The surface this nanobody covers on the omega subunit of Lentisphaera DNA-directed RNA polymerase is made of a helix face, a neighboring strand and nearby loops. It offers exposed backbone for hydrogen bonding, hydrophobic side chains and a scattering of charges.

Target sequence: MENSYIANALEVIGDKNVLVNLAAKRASQINKGDHPLIDTPRDAHNRPLVLSTLEIALIEIAEGKVTFEHIEA

Starting nanobody sequence: QVQLQESGGGLVQAGGSLRLSCAVSGSTSGIDTLDWYRQAPGKQRELVASLDSDGNTNYADSVKGRFTITRDNAKNTVYLQMNSLKPEDTAVYYCHALRRPKDISGLRLHYWGQGTQVTVSS

Co-folded model of the target and the binder:
């Protein structure tokens, strides 16, 4: 369920606006051909789930595999 | 795609030595640091040793003078030499790589191996 992906990632990031920006940026990289940092989750019949790049990015963030470092001016 | 595979863990007596290996494969360009982490039961995963692209190293205080991180570029392998092992070094050791994409400032991508168990008996 899409809501669980958002909730799990929000627990890690703590700010919805930061989460949306981070997830969107990561999804853009995956759309351009960067490899996902997760293995594709599987359904109850052991078939790979079909996930959007945004859903993949949210799972990556929730698992701590995508983080953001504030860069000093 | 970056893939990390650890090896070299096992059971060793206190005072002994082990060398962990991490084979790095796939698209390795853009890796900023290569690191070793460890996680003991009931504890948080902690950084043990770090090696950046300039060759600078950093170590946790608990392992300084006993552990050494090195890299063999010809073999695409990073090593952790562990000497004077203590029972408190018992943990699963994880290889970690950090990639910093240039197109998105501040973004950090973390790659992890599956871990190798090190058990130090007294």
């Amino acid at each position: 369920m899409e809501n669980s992906y958002i909730a799990n990632a929000l627990e890690v990031i703590g700010d919805k606006n930061v989460l949306v920006n981070l997830a969107a940026k990561r999804a853009s990289q995956i759309n351009k051909g960067d490899h996902p940092l997760i293995d594709t989750p599987r359904d109850a019949h052991n078939r790979p789930l079909v996930l959007s790049t945004l859903e993949i990015a949210l799972i990556e963030i929730a698992e701590g595999k995508v983080t953001f470092e504030h860069i000093e001016a | 795609q970056v893939q990390l595979q650890e090896s070299g863990g096992g059971l060793v007596q206190a005072g002994g030595s082990l060398r962990l290996s991490c084979a790095v494969s796939g698209s390795t360009s853009g890796i900023d640091t290569l690191d070793w982490y460890r996680q003991a039961p009931g504890k948080q995963r902690e950084l043990v040793a770090s090696l950046d692209s300039d060759g600078n190293t950093n170590y946790a205080d608990s392992v300084k003078g006993r552990f050494t991180i090195t890299r063999d570029n010809a073999k695409n392998t990073v090593y952790l030499q562990m000497n004077s092992l203590k029972p408190e070094d018992t943990a699963v050791y994880y290889c970690h790589a950090l990639r910093r994409p240039k197109d998105i400032s501040g973004l950090r991508l973390h790659y992890w191996g599956q871990g190798t168990q090190v058990t130090v008996s007294s």

Numbering is sequential along each chain, with no antibody scheme applied. All structures and changes in binding described here are computed, and none has been checked by experiment.

The binder works mainly through its CDR3 loop. Its Gly106, Arg108 and His110 form backbone hydrogen bonds with target Glu69, Thr67 and Lys65, respectively, while Pro101, Ile104 and Leu109 rest against the helix. Each mutant is compared with the parent, the best design up to that point.

## Mutant 1: positions 56 and 105

Applied to the starting design, p.Asn56Arg/p.Ser105Pro is predicted to favor binding. Binder position 56, in CDR2, makes no stable target contact with either side chain, and Pro105 only grazes target Phe68, as serine did. Proline may stiffen CDR3, but the contacts do not explain the gain or say which substitution earns it. This mutant becomes the parent.

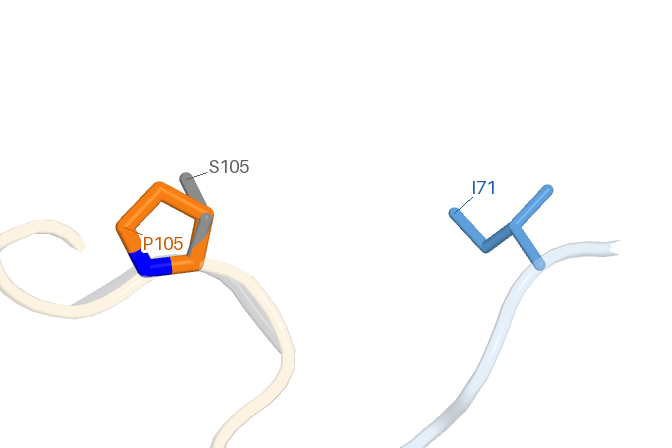
The p.Ser105Pro site near target Ile71, with the old side chain in gray, the new one in orange and target residues in blue. Throughout, dashed lines are the polar contacts of just the one model drawn; the description keeps to bonds found in a majority of the models.

## Mutant 2: position 108

In the model, p.Arg108Ser probably makes no difference to binding. Serine gives up arginine's packing and salt bridge with target Glu69 but keeps the backbone bond to Thr67. Elsewhere, binder Leu107 settles against target Leu22 and Val66, and binder Asp103 loses a hydrogen bond to target Gln29. The salt bridge appears dispensable, perhaps because water competes for exposed charges. The parent stays.

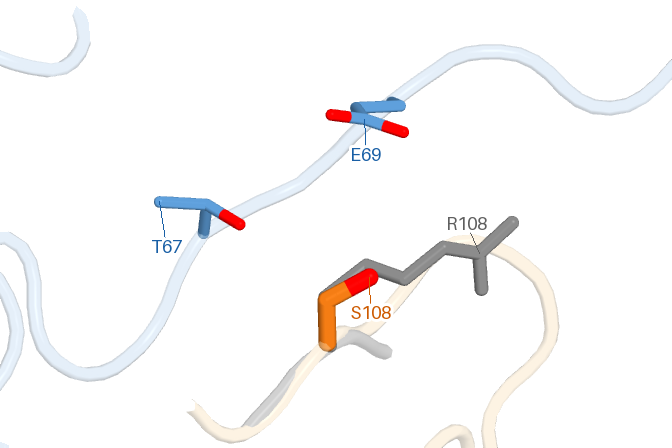
The p.Arg108Ser substitution beside target Thr67 and Glu69.

## Mutant 3: positions 106, 107, 109 and 111

If the binder takes on p.Gly106Ala/p.Leu107Phe/p.Leu109Val/p.Tyr111Ser, its predicted engagement will likely be severely impaired. No reliable bound structure emerges. In the parent, Leu109 packs against target Arg26, Leu37 and Val66, and Tyr111 against Leu37. Shrinking both may strip that patch while phenylalanine crowds position 107, but the effects cannot be separated. None is kept.

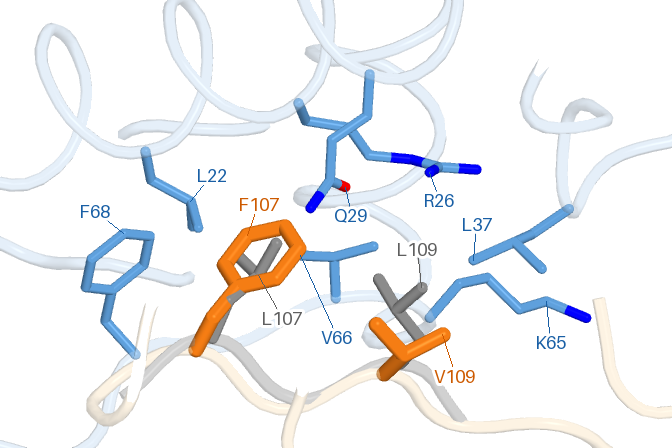
The p.Leu107Phe/p.Leu109Val substitutions among target Leu22, Arg26, Leu37 and Val66.

## Mutant 4: position 107

There is reason to expect that p.Leu107Ile makes binding neither stronger nor weaker. Leucine only brushes the target's helix and strand, whereas isoleucine packs against Leu22, Arg26, Gln29 and Val66. Binder Asp103 again loses its bond to target Gln29. Closer packing does not by itself guarantee a gain, and the parent stays.

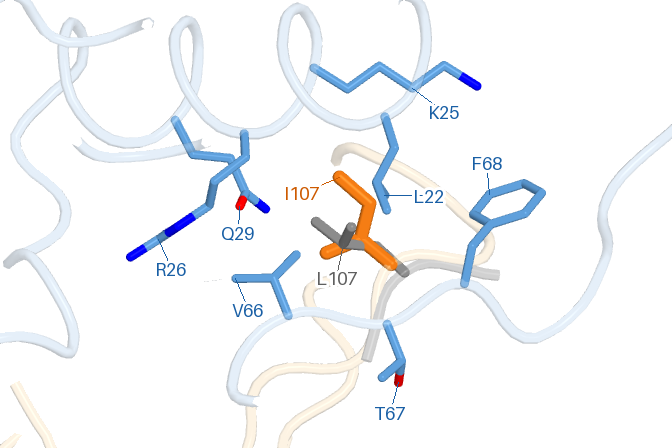
The p.Leu107Ile substitution among target Leu22, Arg26, Gln29 and Val66.

## Mutant 5: positions 103, 104, 107 and 111

Think of p.Asp103Asn/p.Ile104His/p.Leu107Ala/p.Tyr111Phe as a large predicted downgrade to binding. The model cannot place this mutant with confidence. Histidine replaces a hydrophobic group that lay on target Lys25 and Gln29, and alanine removes most of side chain 107. A poorer fit to the helix is plausible, though no substitution is isolated. The parent is retained.

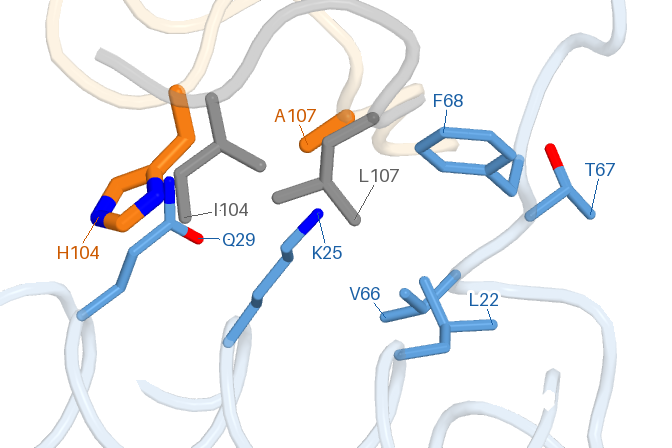
The p.Ile104His/p.Leu107Ala substitutions, overlaid on the parent's pose, near target Leu22, Lys25 and Gln29.

## Mutant 6: position 107

Applied to the parent, p.Leu107Met is predicted to favor binding strongly. Where leucine made glancing contact, methionine packs along the target helix against Leu22, Lys25, Arg26 and Gln29. Its long, unbranched chain can probably follow the hydrocarbon stems of these residues, including Lys25, against which isoleucine did not pack.

Binder Trp112 also gains contact with target Lys65. The improvement comes despite losing the salt bridge from binder Arg100 to target Glu69 and the bond from binder Asp103 to target Gln29. This mutant becomes the parent.

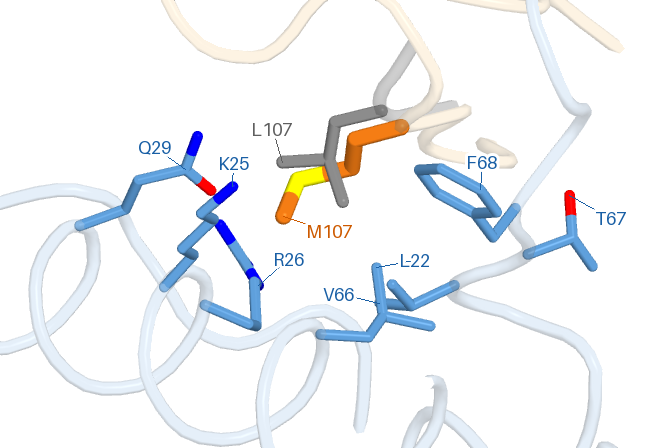
The p.Leu107Met substitution beside target Leu22, Lys25, Arg26 and Gln29.

## Mutant 7: positions 108 and 111

By prediction, p.Arg108Met/p.Tyr111Ser probably leaves binding unchanged. Met108 forfeits the salt bridge but keeps the backbone bond and packs on target Thr67 and Glu69, while binder Arg100 pairs with Glu69 again. Ser111 hardly reaches target Leu37, which tyrosine covered. Neither original side chain seems essential, although compensation is possible. The parent stays.

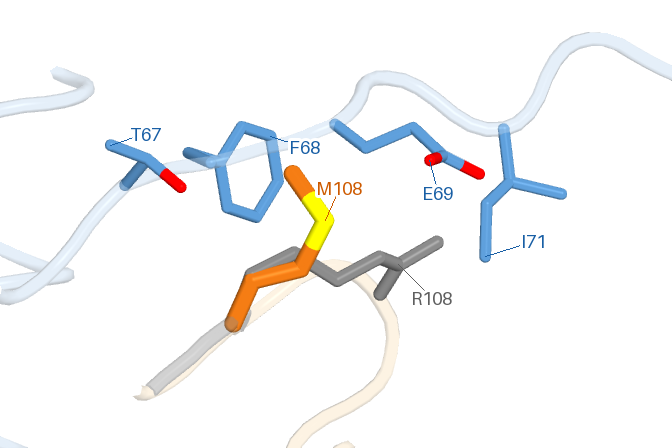
The p.Arg108Met substitution near target Thr67 and Glu69.

## Mutant 8: position 108

If the binder takes on p.Arg108His, its modelled engagement will likely be preserved. Histidine still packs on target Glu69, trades the salt bridge for a hydrogen bond and keeps the backbone bond to Thr67. That backbone bond is common to arginine, serine, methionine and histidine here, and so probably matters more than the side chain. Arg108 remains.

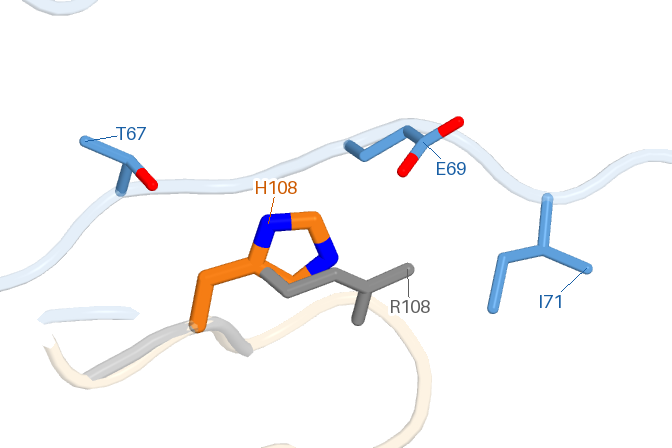
The p.Arg108His substitution beside target Thr67 and Glu69.

## Mutant 9: position 110

There is reason to expect that p.His110Asp makes binding much weaker. Aspartate keeps the backbone bond and packing with target Lys65 but loses histidine's packing and hydrogen bond with Thr67. Binder Trp112 also leaves Lys65, and the returning salt bridge from binder Arg100 to target Glu69 does not make up the deficit. A ring spanning Lys65 and Thr67 apparently serves better than a short acid, even beside a lysine. His110 remains.

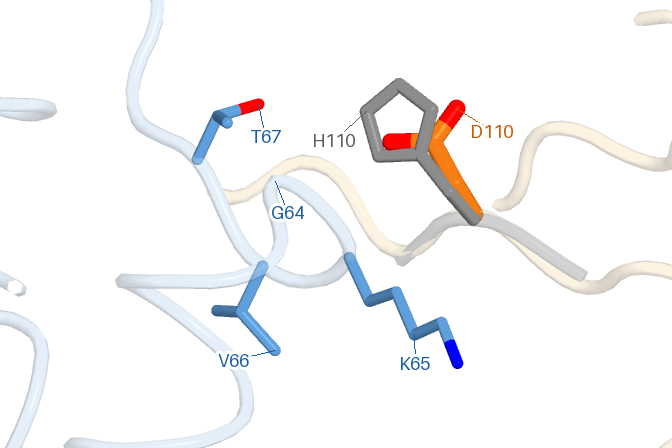
The p.His110Asp substitution beside target Lys65 and Thr67.

## Mutant 10: positions 103 and 109

Think of p.Asp103Ser/p.Leu109Phe as a predicted downgrade to binding. Ser103 grazes target Gln29 just as aspartate did, and Phe109 packs on the same Arg26, Leu37 and Val66 as leucine. Binder Met107 gains target Val66, while binder Trp112 loses target Lys65. The bulkier ring may shift the loop, but the contacts give no clear cause. The parent stays.

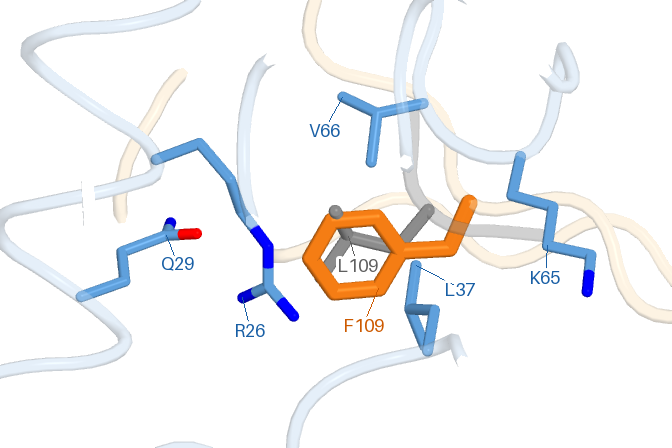
The p.Leu109Phe substitution among target Arg26, Leu37 and Val66.

## Mutant 11: positions 106 and 109

Applied to the parent, p.Gly106Tyr/p.Leu109Met is computed to be binding-neutral. Tyr106 keeps the backbone bond to target Glu69, adds a hydrogen bond to Asn21 and packs on Leu22, Phe68 and Ile71. Met109 holds target Leu37 but lets go of Arg26 and Val66, the latter now contacted by binder Met107. A gain at 106 may cancel a loss at 109. Neither is carried forward.

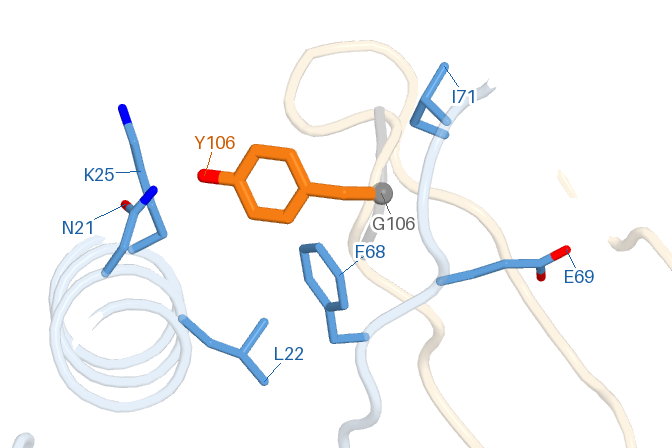
The p.Gly106Tyr substitution among target Asn21, Leu22, Phe68 and Ile71.

## Mutant 12: positions 100, 103, 107 and 109

According to the model, p.Arg100Glu/p.Asp103Ala/p.Met107Leu/p.Leu109Arg probably impairs binding severely. No dependable pose is found. Binder positions 100 and 103 had little contact to lose, but leucine at 107 reverses an earlier gain, and arginine at 109 brings positive charge to a hydrophobic site beside target Arg26. Both are plausible contributors, and the parent stays.

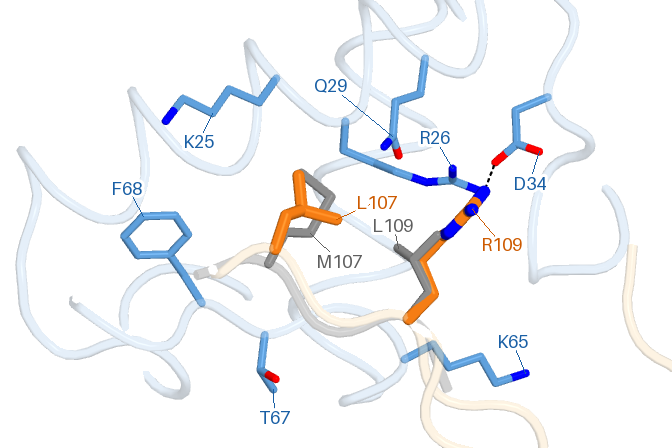
The p.Met107Leu/p.Leu109Arg substitutions near target Lys25, Arg26 and Gln29.

## Mutant 13: positions 104, 106, 109 and 110

If the binder takes on p.Ile104Ala/p.Gly106Leu/p.Leu109Ser/p.His110Tyr, its predicted engagement will likely be greatly impaired. Again the complex cannot be modelled with confidence. Ala104 and Ser109 remove hydrophobic bulk that met the target helix, while Leu106 and Tyr110 enlarge residues paired with the target backbone. The blame cannot be apportioned, and none is kept.

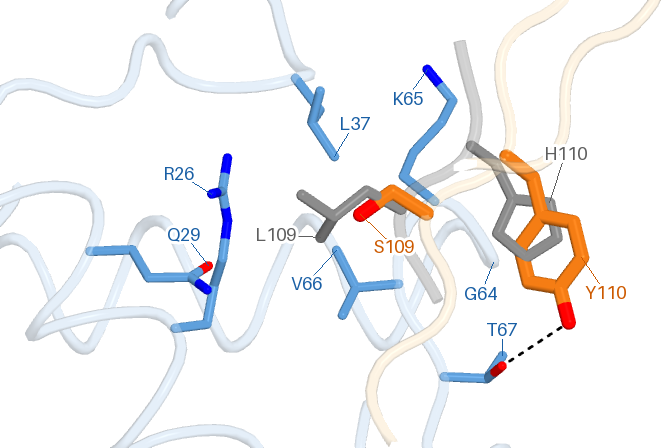
The p.Leu109Ser/p.His110Tyr substitutions near target Arg26, Leu37, Lys65 and Thr67.

## Mutant 14: positions 106 and 110

There is reason to expect that p.Gly106Asn/p.His110Trp makes binding far weaker. Both backbone bonds survive, Asn106 adds packing on target Phe68, and binder Met107 reaches target Val66. Trp110 still hydrogen-bonds to target Thr67 but no longer packs on it, and binder Trp112 loses target Lys65. These losses echo p.His110Asp and point toward position 110, though Asn106 may share responsibility. The parent stays.

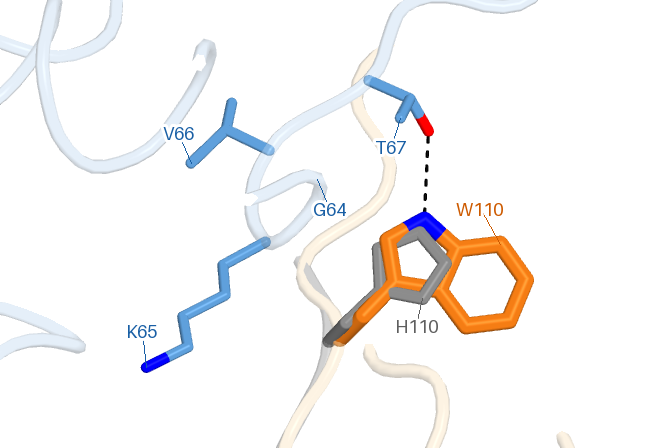
The p.His110Trp substitution beside target Lys65 and Thr67.

## Mutant 15: positions 104, 105, 106 and 109

Think of p.Ile104Leu/p.Pro105Ile/p.Gly106Lys/p.Leu109Met as a large predicted downgrade to binding. Leu104 keeps target Lys25 but loses Gln29, and Ile105 lacks proline's light touch on Ile71. Lys106 keeps its backbone bond and packs on target Phe68. Met109 again holds only Leu37, with binder Met107 taking up target Val66. Thinner packing and the loss of proline's rigidity may combine. The parent is retained.

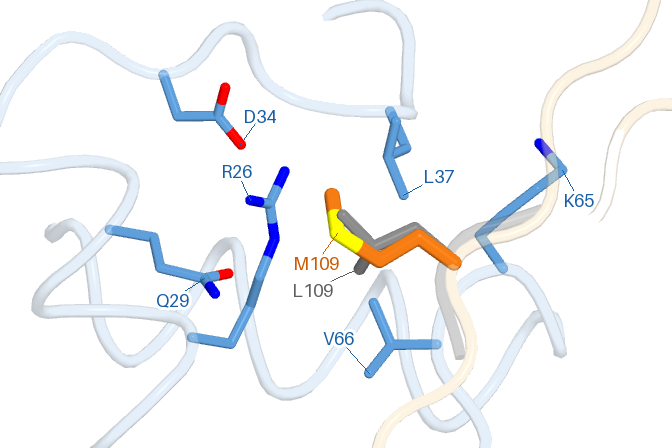
The p.Leu109Met substitution near target Arg26, Leu37 and Val66.

## Mutant 16: positions 33, 52, 103 and 104

Applied to the parent, p.Thr33Ser/p.Asp52Ser/p.Asp103Glu/p.Ile104Val is predicted to favor binding. Binder positions 33 in CDR1 and 52 in CDR2 make no stable target contact before or after. Glu103, one carbon longer than aspartate, hydrogen-bonds to target Gln29, which the parent's Asp103 only grazed. Val104 keeps target Lys25 but releases Gln29, and binder Arg108 adds packing on target Thr67. Glutamate's reach is an attractive explanation, but it is not tested alone. All four substitutions enter the new parent.

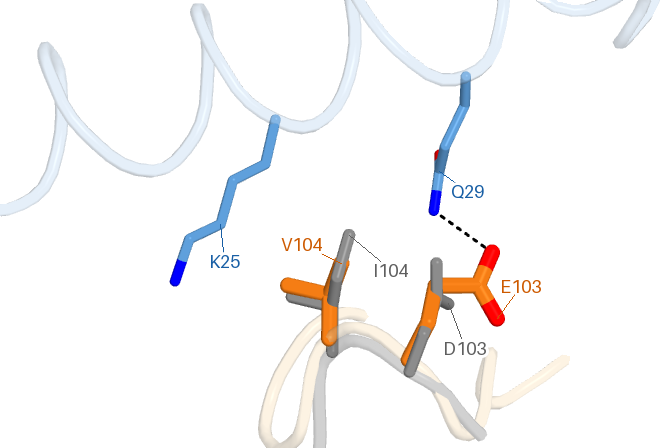
The p.Asp103Glu/p.Ile104Val substitutions beside target Lys25 and Gln29.

## Mutant 17: position 107

In the model, p.Met107Asn probably impairs binding severely. No credible pose remains once a short polar amide replaces the methionine that lay along target Leu22, Lys25, Arg26 and Gln29. Asparagine presumably can neither span that surface nor match its nonpolar character. Met107 remains.

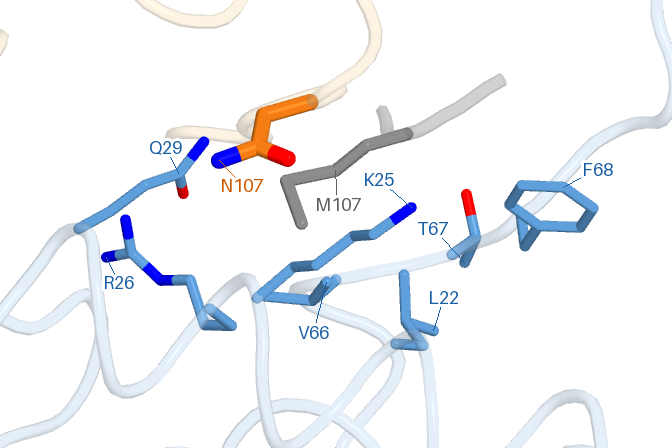
The p.Met107Asn substitution, overlaid on the parent's pose, near target Leu22, Lys25, Arg26 and Gln29.

## The resulting design and its target

The best design is mutant 16, which carries p.Thr33Ser/p.Asp52Ser/p.Asn56Arg/p.Asp103Glu/p.Ile104Val/p.Ser105Pro/p.Leu107Met. Its interface is modelled with confidence, and it is predicted to bind far better than the starting nanobody.

Final sequence: QVQLQESGGGLVQAGGSLRLSCAVSGSTSGIDSLDWYRQAPGKQRELVASLSSDGRTNYADSVKGRFTITRDNAKNTVYLQMNSLKPEDTAVYYCHALRRPKEVPGMRLHYWGQGTQVTVSS

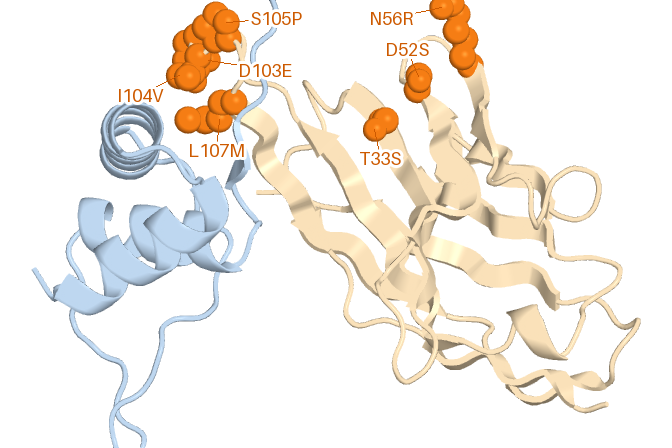
The whole final complex, with the target in pale blue, the binder in pale orange and side chains that differ from the start as orange spheres.

The predictions favor a CDR3 that pairs its backbone at 106, 108 and 110 with target Glu69, Thr67 and Lys65 while presenting hydrophobic side chains to the helix. The clearest preferences are for long, flexible methionine at 107, against target Leu22, Lys25, Arg26 and Gln29, and for histidine at 110, across Lys65 and Thr67. Leucine at 109 suits the patch of target Arg26, Leu37 and Val66, and no mutant replacing it improves on its parent.

Glutamate at 103, a small aliphatic residue at 104 and proline at 105 are supported only in combination with other changes. Position 108 accepts varied side chains, and 106 and 111 show some latitude. The predictions argue against a short polar residue at 107, an acid at 110 and, less directly, larger rings at 109 or 110. They favor close-fitting side chains around the paired backbone over salt bridges to target Glu69.